We start with a nanobody modelled against a bacterial DUF4258 domain-containing protein. It sits with CDR2 against a helical stretch of the target, while residues from all three CDRs reach the neighbouring loops and strand. Every structure here is computed, and whether a change strengthens or weakens binding is a prediction that no experiment has checked.

Here is the target: MHIDTLTFIKACIKHRKILWTYHVNMRLKKRFIPRDAILFSVNTYEIIEEYPRDKYLPSYLIYAAYKDLIIHIQIAVDINNDSITIVTAYRPTLDKWEMDLKTRRKP

And here is the starting nanobody: QLQLVESGGGLVQAGGSMRLSCAASGFTGDYSAGWHRQAPGKQRELVAKIFFDVTIYDDSVKGRFTISRDNTKNTVYLQMNSLKVEDTAVYYCAARPLAPLNAPDYWGQGTQVTVSS

Predicted starting complex, target first:
């Protein structure tokens, strides 16, 4: 299952099997992150953190690069329904992330 | 109408192999497909799924079972190798159109697989 997770996410992005929540749409607008930064950066995706859940869908934090923009995208994966949900997206900052923008700084 | 018909089940000795087939009719666009199984007294569980070019397996069958499909025949296959007694169950084919989002699953009637020791 781990080997297939990134491939599943990429397939959902490429084939538009994506649920966009109201909250994520509002956050993308406020943070000046165009949807294209999610949709057209799929070849750059790396899973940098995993958030297993015991009651709901597992989610993953994705590092993505689009032009000069680096973003993190939290994606919930619904294998049973052949879809993903964009939970949130943001521009990572160096106060919380190492210089590579992939490794979380320890408190 | 959308219809799934399984075939290929039966009795097999432990360590043996069997191939299940699922003929899918009426699916005109892309669909995901998979196999589920239900042992006596247990809940139905996902065994394998194919979604575009991605395959997904339950940990209990990984390395022993292979899902595939032939889009020209509109048929989904489950190749089961190194069968174990605990693989005994009714196997159901399932498929879902990939558009629109949240399309329902369609199910076959099931085929019995019995693995004897």
């Amino acid at each position: 299952m781990h080997i297939d997770t990134l491939t599943f996410i990429k397939a959902c992005i490429k084939h538009r099997k994506i649920l966009w929540t109201y909250h994520v749409n509002m956050r993308l607008k406020k943070r000046f992150i165009p949807r294209d930064a999610i949709l057209f950066s799929v070849n750059t995706y790396e899973i940098i953190e995993e958030y297993p859940r015991d009651k709901y869908l597992p989610s993953y934090l994705i590092y993505a690069a689009y032009k000069d923009l680096i973003i993190h995208i939290q994606i919930a994966v619904d294998i049973n329904n052949d879809s993903i949900t964009i939970v949130t997206a943001y521009r990572p900052t160096l106060d919380k992330w190492e210089m590579d923008l992939k490794t979380r700084r320890k408190p | 109408q959308l219809q799934l018909v399984e075939s290929g089940g039966g009795l097999v000795q432990a360590g043996g192999s069997m191939r299940l087939s699922c003929a899918a009719s009426g699916f005109t666009g892309d669909y995901s497909a998979g196999w589920h199984r239900q042992a006596p007294g247990k809940q139905r569980e996902l065994v394998a799924k194919i979604f575009f070019d991605v395959t997904i397996y339950d940990d209990s069958v990984k390395g022993r079972f292979t899902i595939s499909r032939d889009n020209t025949k509109n048929t989904v296959y489950l190749q089961m190798n190194s069968l174990k007694v605990e693989d005994t169950a009714v196997y159901y084919c399932a498929a879902r159109p990939l558009a629109p989002l949240n399309a329902p699953d369609y199910w076959g009637q099931g085929t019995q697989v019995t693995v004897s020791s």

Numbering runs sequentially along each chain, not by an antibody scheme. On the polar side of the site, the binder's Lys49 and Arg96 form salt bridges with target Asp82, and binder Ser32 hydrogen bonds to it. On the helical side, the binder's Phe51, Val54 and Ile56 gather around target Phe8, while binder Phe52 rests on target His15. From CDR3, the Leu98 backbone hydrogen bonds to target Lys17, and Leu101 leans on target Leu19.

Our first mutant is p.Gly29Pro + p.Pro104Leu, and the modelled interaction stays about the same. These positions, in CDR1 and CDR3, make no lasting contact with the target before or after, which may be why such different side chains are tolerated. We keep the starting design.

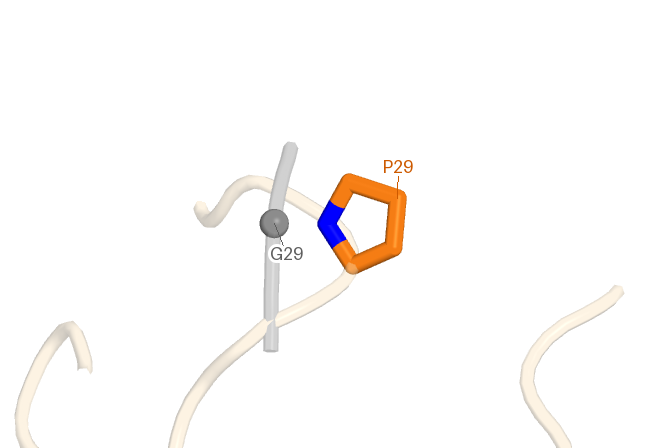
Here is p.Gly29Pro, with no target residue near enough to draw; close-ups show the old side chain in gray, the new in orange and any target residues in blue. Each close-up shows one of several predicted models, with close polar atoms joined by dashes; the text counts only contacts that most of the models share.

With p.Ala33Met + p.Thr55Leu, the modelled interaction again holds level. Position 33 in CDR1 stays off the target, and Leu55 in CDR2 only grazes target His2. Elsewhere, binder Asp59 gains a hydrogen bond to the backbone of target Met1, while binder Leu98 loses its packing against target Asp82. Neither mutation is kept.

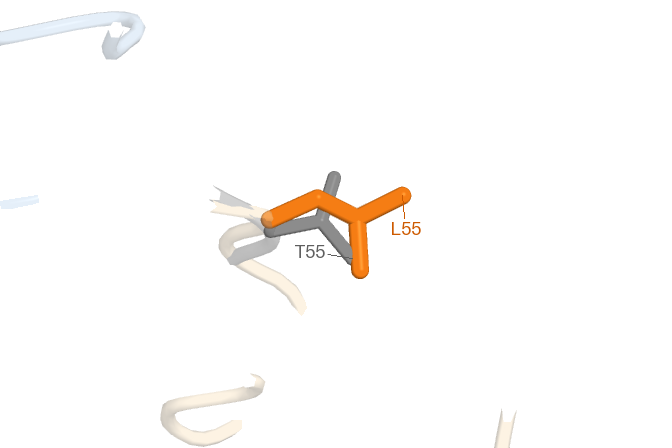
This is p.Thr55Leu, with no target residue close enough to show.

Next comes p.Phe51Leu + p.Thr55Ser, and the modelled interaction gets weaker. In CDR2, Phe51 spreads across target Phe8, Ala11, Cys12 and Asp82, whereas leucine reaches only Phe8 and Asp82. Binder Arg96 also loses its hydrogen bond to target Asn81. Since position 55 is out of contact either way, poorer coverage of the helix is the likelier cause, though the pair cannot prove it.

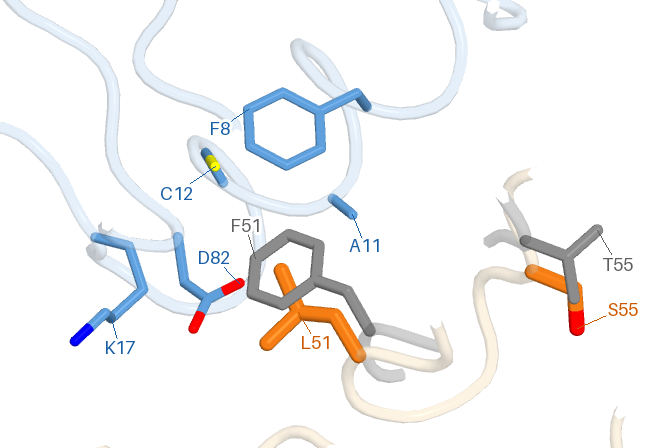
We see p.Phe51Leu + p.Thr55Ser with target Phe8, Ala11, Cys12, Lys17 and Asp82.

The mutant p.Lys49Leu + p.Phe52Tyr also weakens the modelled interaction. This CDR2 variant cannot be placed reliably on the target, so we have no new contacts to read. Lys49 had paired with target Asp82 and hydrogen bonded to the backbone of target Ile79 and Asn80. Leucine's side chain can do neither, making it the natural suspect.

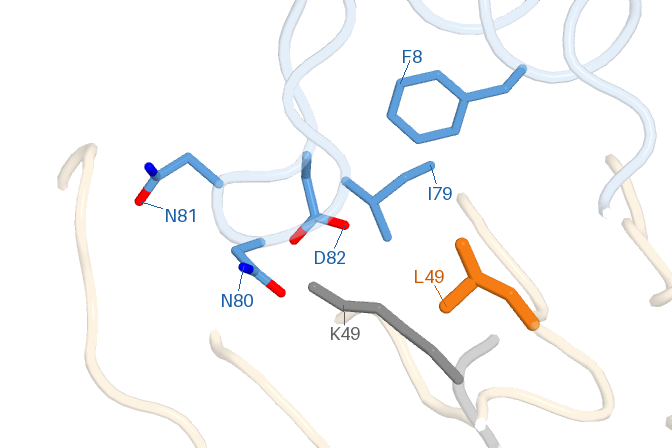
Here p.Lys49Leu appears beside target Phe8, Ile79, Asn80, Asn81 and Asp82.

Now take p.Phe52Tyr + p.Asn102Gly: the modelled interaction gets stronger. Tyr52 keeps an aromatic ring against target His15 and also reaches target Lys17, while position 102 in CDR3 remains out of contact. Tyrosine's extra reach may help, but so might glycine's freedom in the loop. Both mutations go forward in the best design so far.

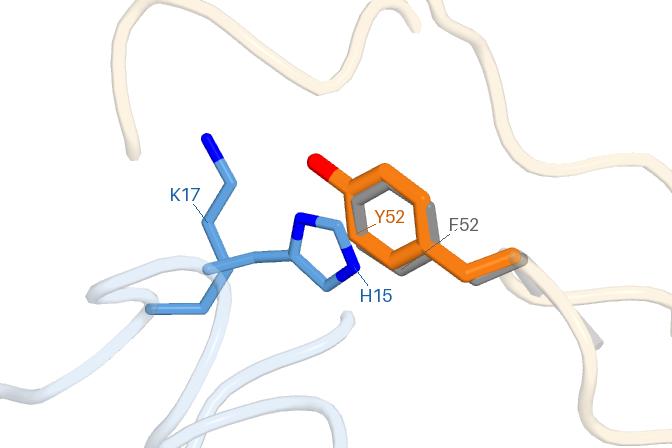
This view shows p.Phe52Tyr with target His15 and Lys17.

On that background, p.Lys49Tyr + p.Leu101Tyr gives a weaker modelled interaction. Tyr49 hydrogen bonds to target Asp82, but lysine's salt bridge and backbone bonds are gone. Leu101, by now touching target Lys17 and Leu19, gives way to a ring on target Leu19 and Asn81. Nearby binder residues rearrange and pick up contacts, apparently too little to make up for what is lost.

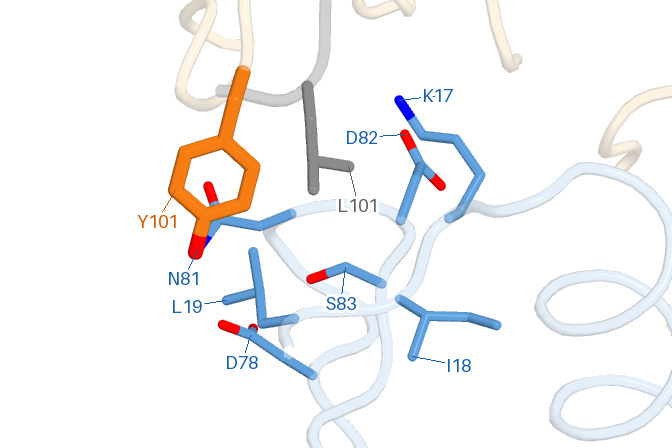
We see p.Leu101Tyr among target residues including Lys17, Leu19 and Asn81.

For p.Ser32Lys + p.Asp58Tyr, the modelled interaction gets much weaker, and no trustworthy pose emerges. In CDR1, Ser32 had hydrogen bonded to target Asp82; in CDR2, Asp58 merely brushed target Met1. A lysine near an aspartate sounds attractive, but the binder already puts Lys49 and Arg96 there. Another long, positive side chain may crowd them, although Tyr58 could contribute too.

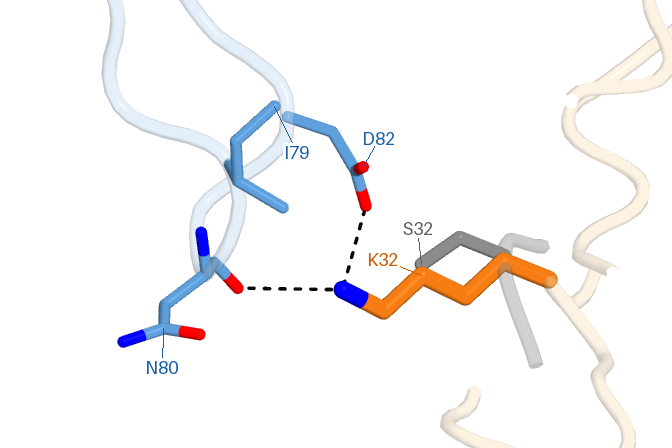
Here is p.Ser32Lys with target Ile79, Asn80 and Asp82.

With p.Tyr52His + p.Val54Arg, both in CDR2, the modelled interaction weakens sharply. The pose is again uncertain, so we reason from the old contacts. Tyr52 lay against target His15 and Lys17, and Val54 against target Thr7 and Phe8. Arginine may be too long and charged for valine's place on the helix, and histidine offers a smaller, more polar ring.

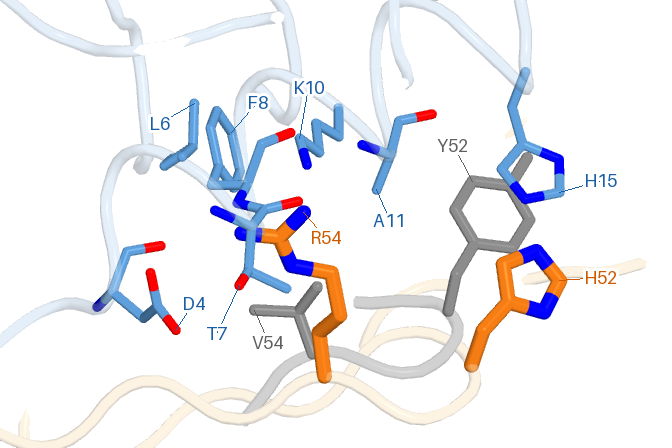
The mutant p.Tyr52His + p.Val54Arg is overlaid on the earlier design's pose, near target Thr7, Phe8, Ala11 and His15.

Then we have p.Thr55Leu + p.Asp105Ala, and the modelled interaction strengthens. Neither position, in CDR2 or CDR3, holds a contact with the target before or after. Binder Arg96 adds packing against target Asp82, so the effect may be indirect, but the contacts do not tell us how it arises. Both mutations join the best design so far.

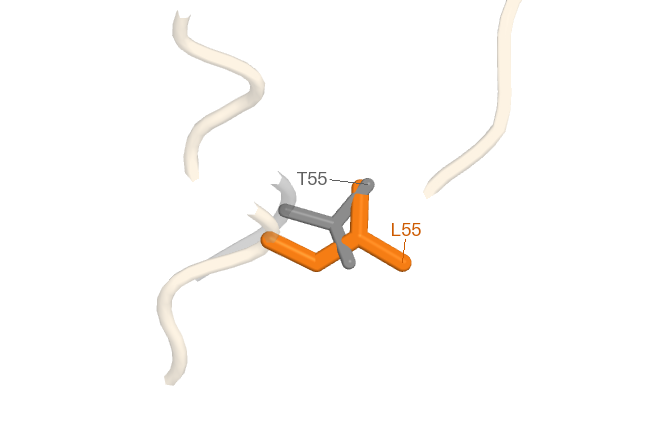
This is p.Thr55Leu, with no target residue within drawing range.

The pair p.Tyr52Phe + p.Arg96Ser makes the modelled interaction weaker. In this comparison, either ring at position 52 touches just target His15. The visible change is in CDR3, where Arg96 had bonded to the target's Asn80 backbone, Asn81 and Asp82. Short, neutral serine scarcely reaches Asp82, and losing that network probably accounts for much of the decline.

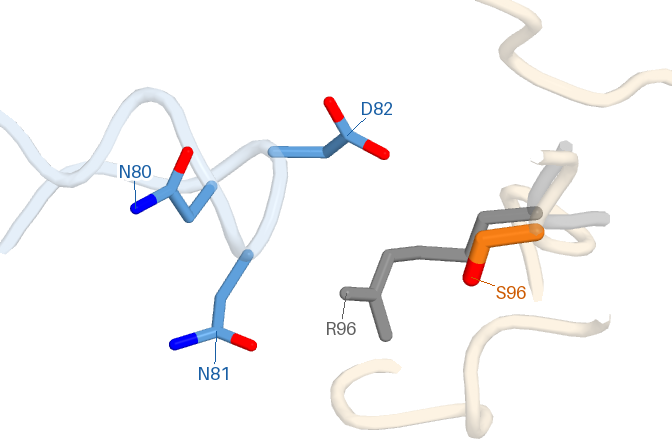
We see p.Arg96Ser with target Asn80, Asn81 and Asp82.

Under p.Tyr52Lys + p.Leu101Lys, the modelled interaction becomes far weaker. Lys52 still lies against target His15, but Lys101 gives up leucine's hold on target Lys17 and Leu19. Binder Leu98 loses its backbone bond to target Lys17, and binder Arg96 its packing on target Asp82. Plausibly, positive charge is unwelcome near the target's own lysine, and CDR3 needs a hydrophobic foothold.

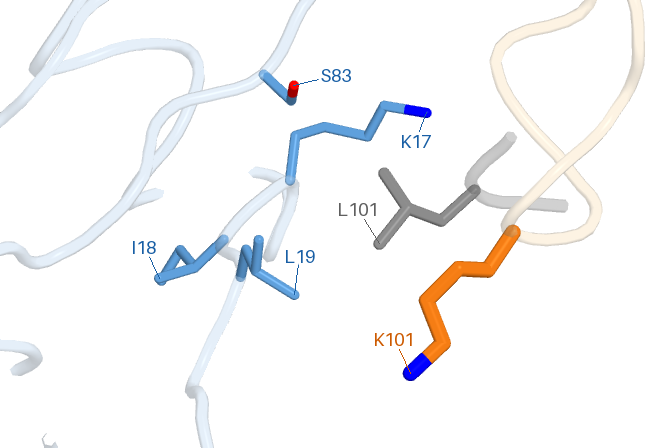
Here p.Leu101Lys is drawn with target Lys17, Ile18, Leu19 and Ser83.

The single mutation p.Ser32Thr weakens the modelled interaction. Threonine keeps a hydroxyl, yet it only presses against target Asp82 where serine made a hydrogen bond. Its added methyl group may turn that hydroxyl away. Farther off, binder Tyr52 regains target Lys17 and binder Val54 loses target Thr7. Even a conservative substitution can matter in a close polar fit.

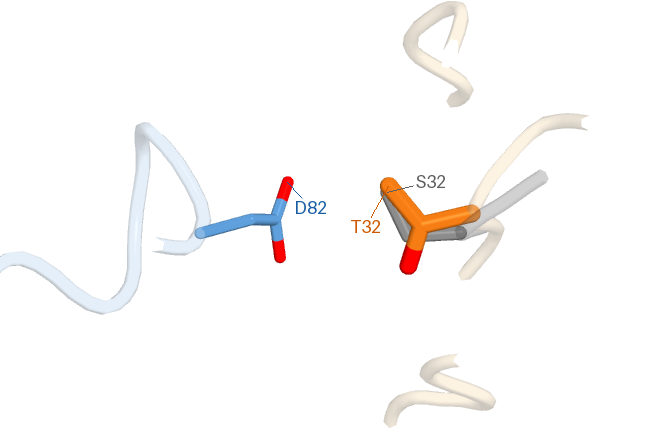
This view shows p.Ser32Thr beside target Asp82.

With p.Lys49Arg + p.Arg96Gln, we get a much weaker modelled interaction. Arg49 preserves the salt bridge to target Asp82 and the bond to the target's Ile79 backbone, but misses Asn80. Gln96 keeps none of arginine's contacts, and binder Leu101 slips off target Lys17. New contacts with target Met1 and His2 seem a poor exchange for the network around Asp82.

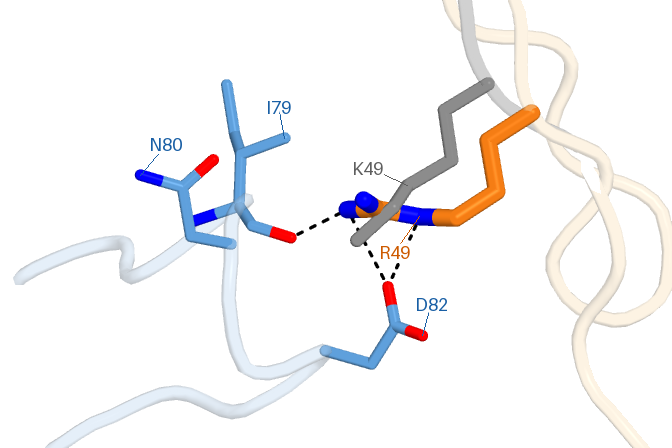
Here is p.Lys49Arg with target Ile79, Asn80 and Asp82.

Next is p.Phe51Ile + p.Leu55Arg, for which the modelled interaction gets weaker. Like leucine earlier, Ile51 retains target Phe8 and Asp82 but loses Ala11 and Cys12. Arg55 stays off the target, and binder Arg96 stops packing against target Asp82. Position 55 changes in both mutants, but the repeated pattern suggests that a branched aliphatic chain cannot cover what the ring does.

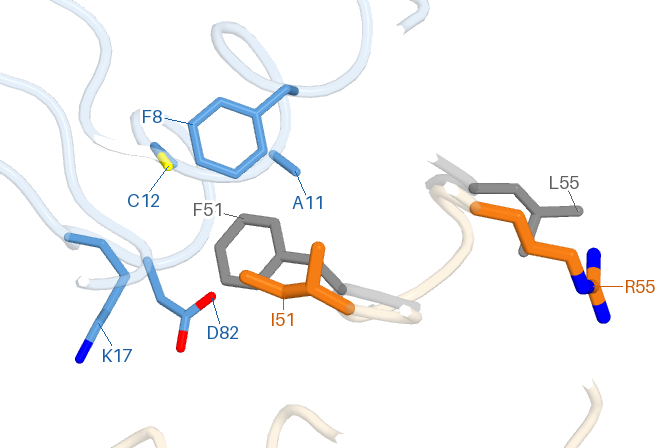
We see p.Phe51Ile + p.Leu55Arg with target Phe8, Ala11, Cys12, Lys17 and Asp82.

On its own, p.Pro100Leu makes the modelled interaction stronger. This CDR3 proline only skimmed target Lys17, and leucine makes no lasting contact at all, although binder Tyr52 now settles against Lys17. Releasing proline's backbone constraint may let the loop sit more comfortably, but that is an inference. Leu100 is carried into the best design so far.

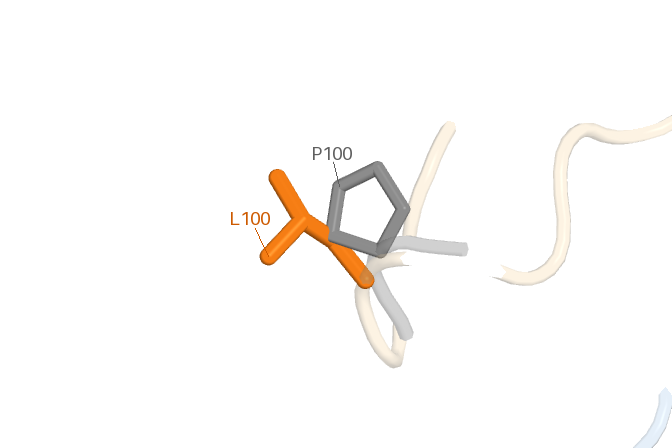
This is p.Pro100Leu, with no target residue near enough to include.

With p.Lys49Ser alone, the modelled interaction gets far weaker. Serine loses both the salt bridge to target Asp82 and the hydrogen bonds to the target's backbone at Ile79 and Asn80. Here the effect belongs to position 49 alone, and it supports the idea that lysine's reach and charge suit this spot.

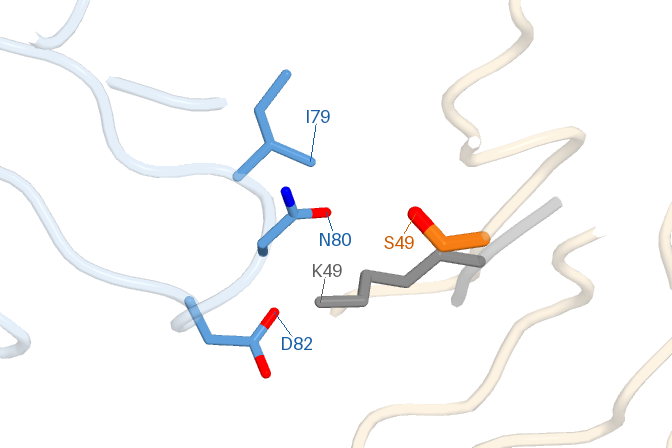
Here p.Lys49Ser appears with target Ile79, Asn80 and Asp82.

The mutant p.Phe51Trp + p.Leu101Thr greatly weakens the modelled interaction. Trp51 touches the same target residues as phenylalanine, which by now include Lys17. Thr101, however, loses target Leu19 and hardly meets Lys17, and the binder's Arg96 and Leu98 no longer pack against target Asp82. That points toward a loosened CDR3, though strain from the larger ring remains possible.

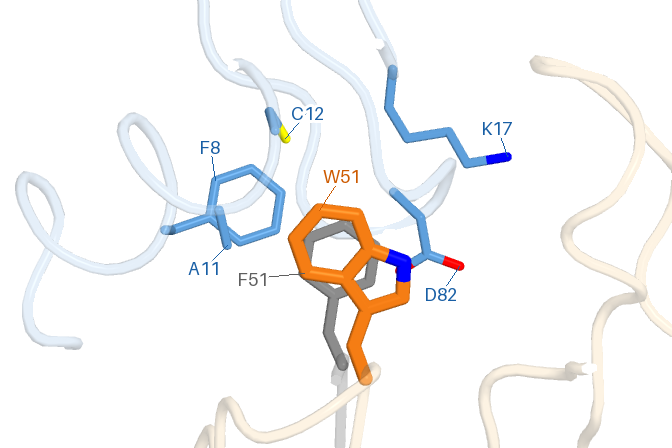
This view shows p.Phe51Trp with target Phe8, Ala11, Cys12, Lys17 and Asp82.

After p.Pro104Ala, the modelled interaction is essentially unchanged. Neither side chain engages the target from this CDR3 position, which agrees with the earlier tolerance of leucine here. The mutation is not kept.

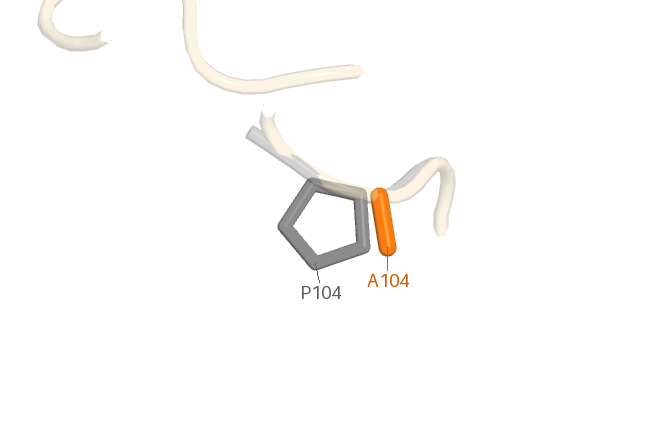
Here is p.Pro104Ala, with no target residue close enough to draw.

The best design overall therefore carries p.Phe52Tyr + p.Thr55Leu + p.Pro100Leu + p.Asn102Gly + p.Asp105Ala. Its modelled interaction is far stronger than that of the start, and its interface is predicted with confidence. Of the changed residues, only Tyr52 steadily touches the target.

Here is its sequence: QLQLVESGGGLVQAGGSMRLSCAASGFTGDYSAGWHRQAPGKQRELVAKIFYDVLIYDDSVKGRFTISRDNTKNTVYLQMNSLKVEDTAVYYCAARPLALLGAPAYWGQGTQVTVSS

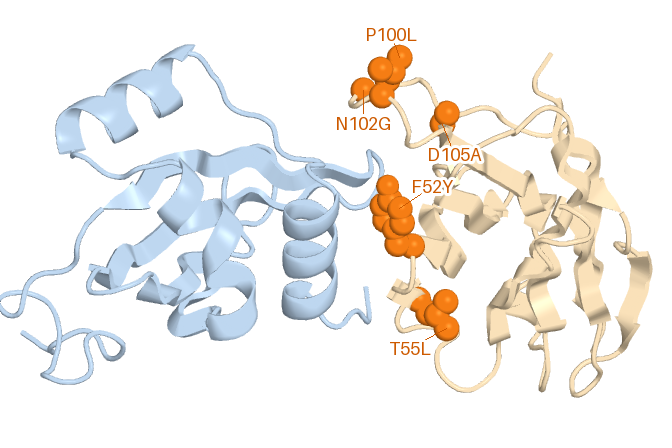
The whole final complex shows the target in pale blue and the binder in pale orange, with side chains that differ from the start as orange spheres.

So what does this target want from a binder? The predictions favor a precise polar arrangement around target Asp82: a small hydroxyl from Ser32, and long, positive side chains from Lys49 and Arg96 that also bond to the adjacent target backbone. Along the target's helix, they favor phenylalanine at binder position 51 and an aromatic ring, here tyrosine, at 52, with hydrophobic Val54 and Ile56 against target Phe8. In CDR3, they favor leucine at 101 on target Lys17 and Leu19, alongside the backbone bond from Leu98. The binder's Tyr57, Asp59 and Lys62 complete the final interface at the target's N-terminus.

The predictions argue against removing either charge at binder positions 49 and 96 or enlarging Ser32. On the evidence of paired mutations, they also discourage aliphatic replacements for Phe51, positive charges at 52 or 54, and polar residues at 101. The room for predicted gains lies mostly around that core, including CDR3 positions that hardly meet the target themselves.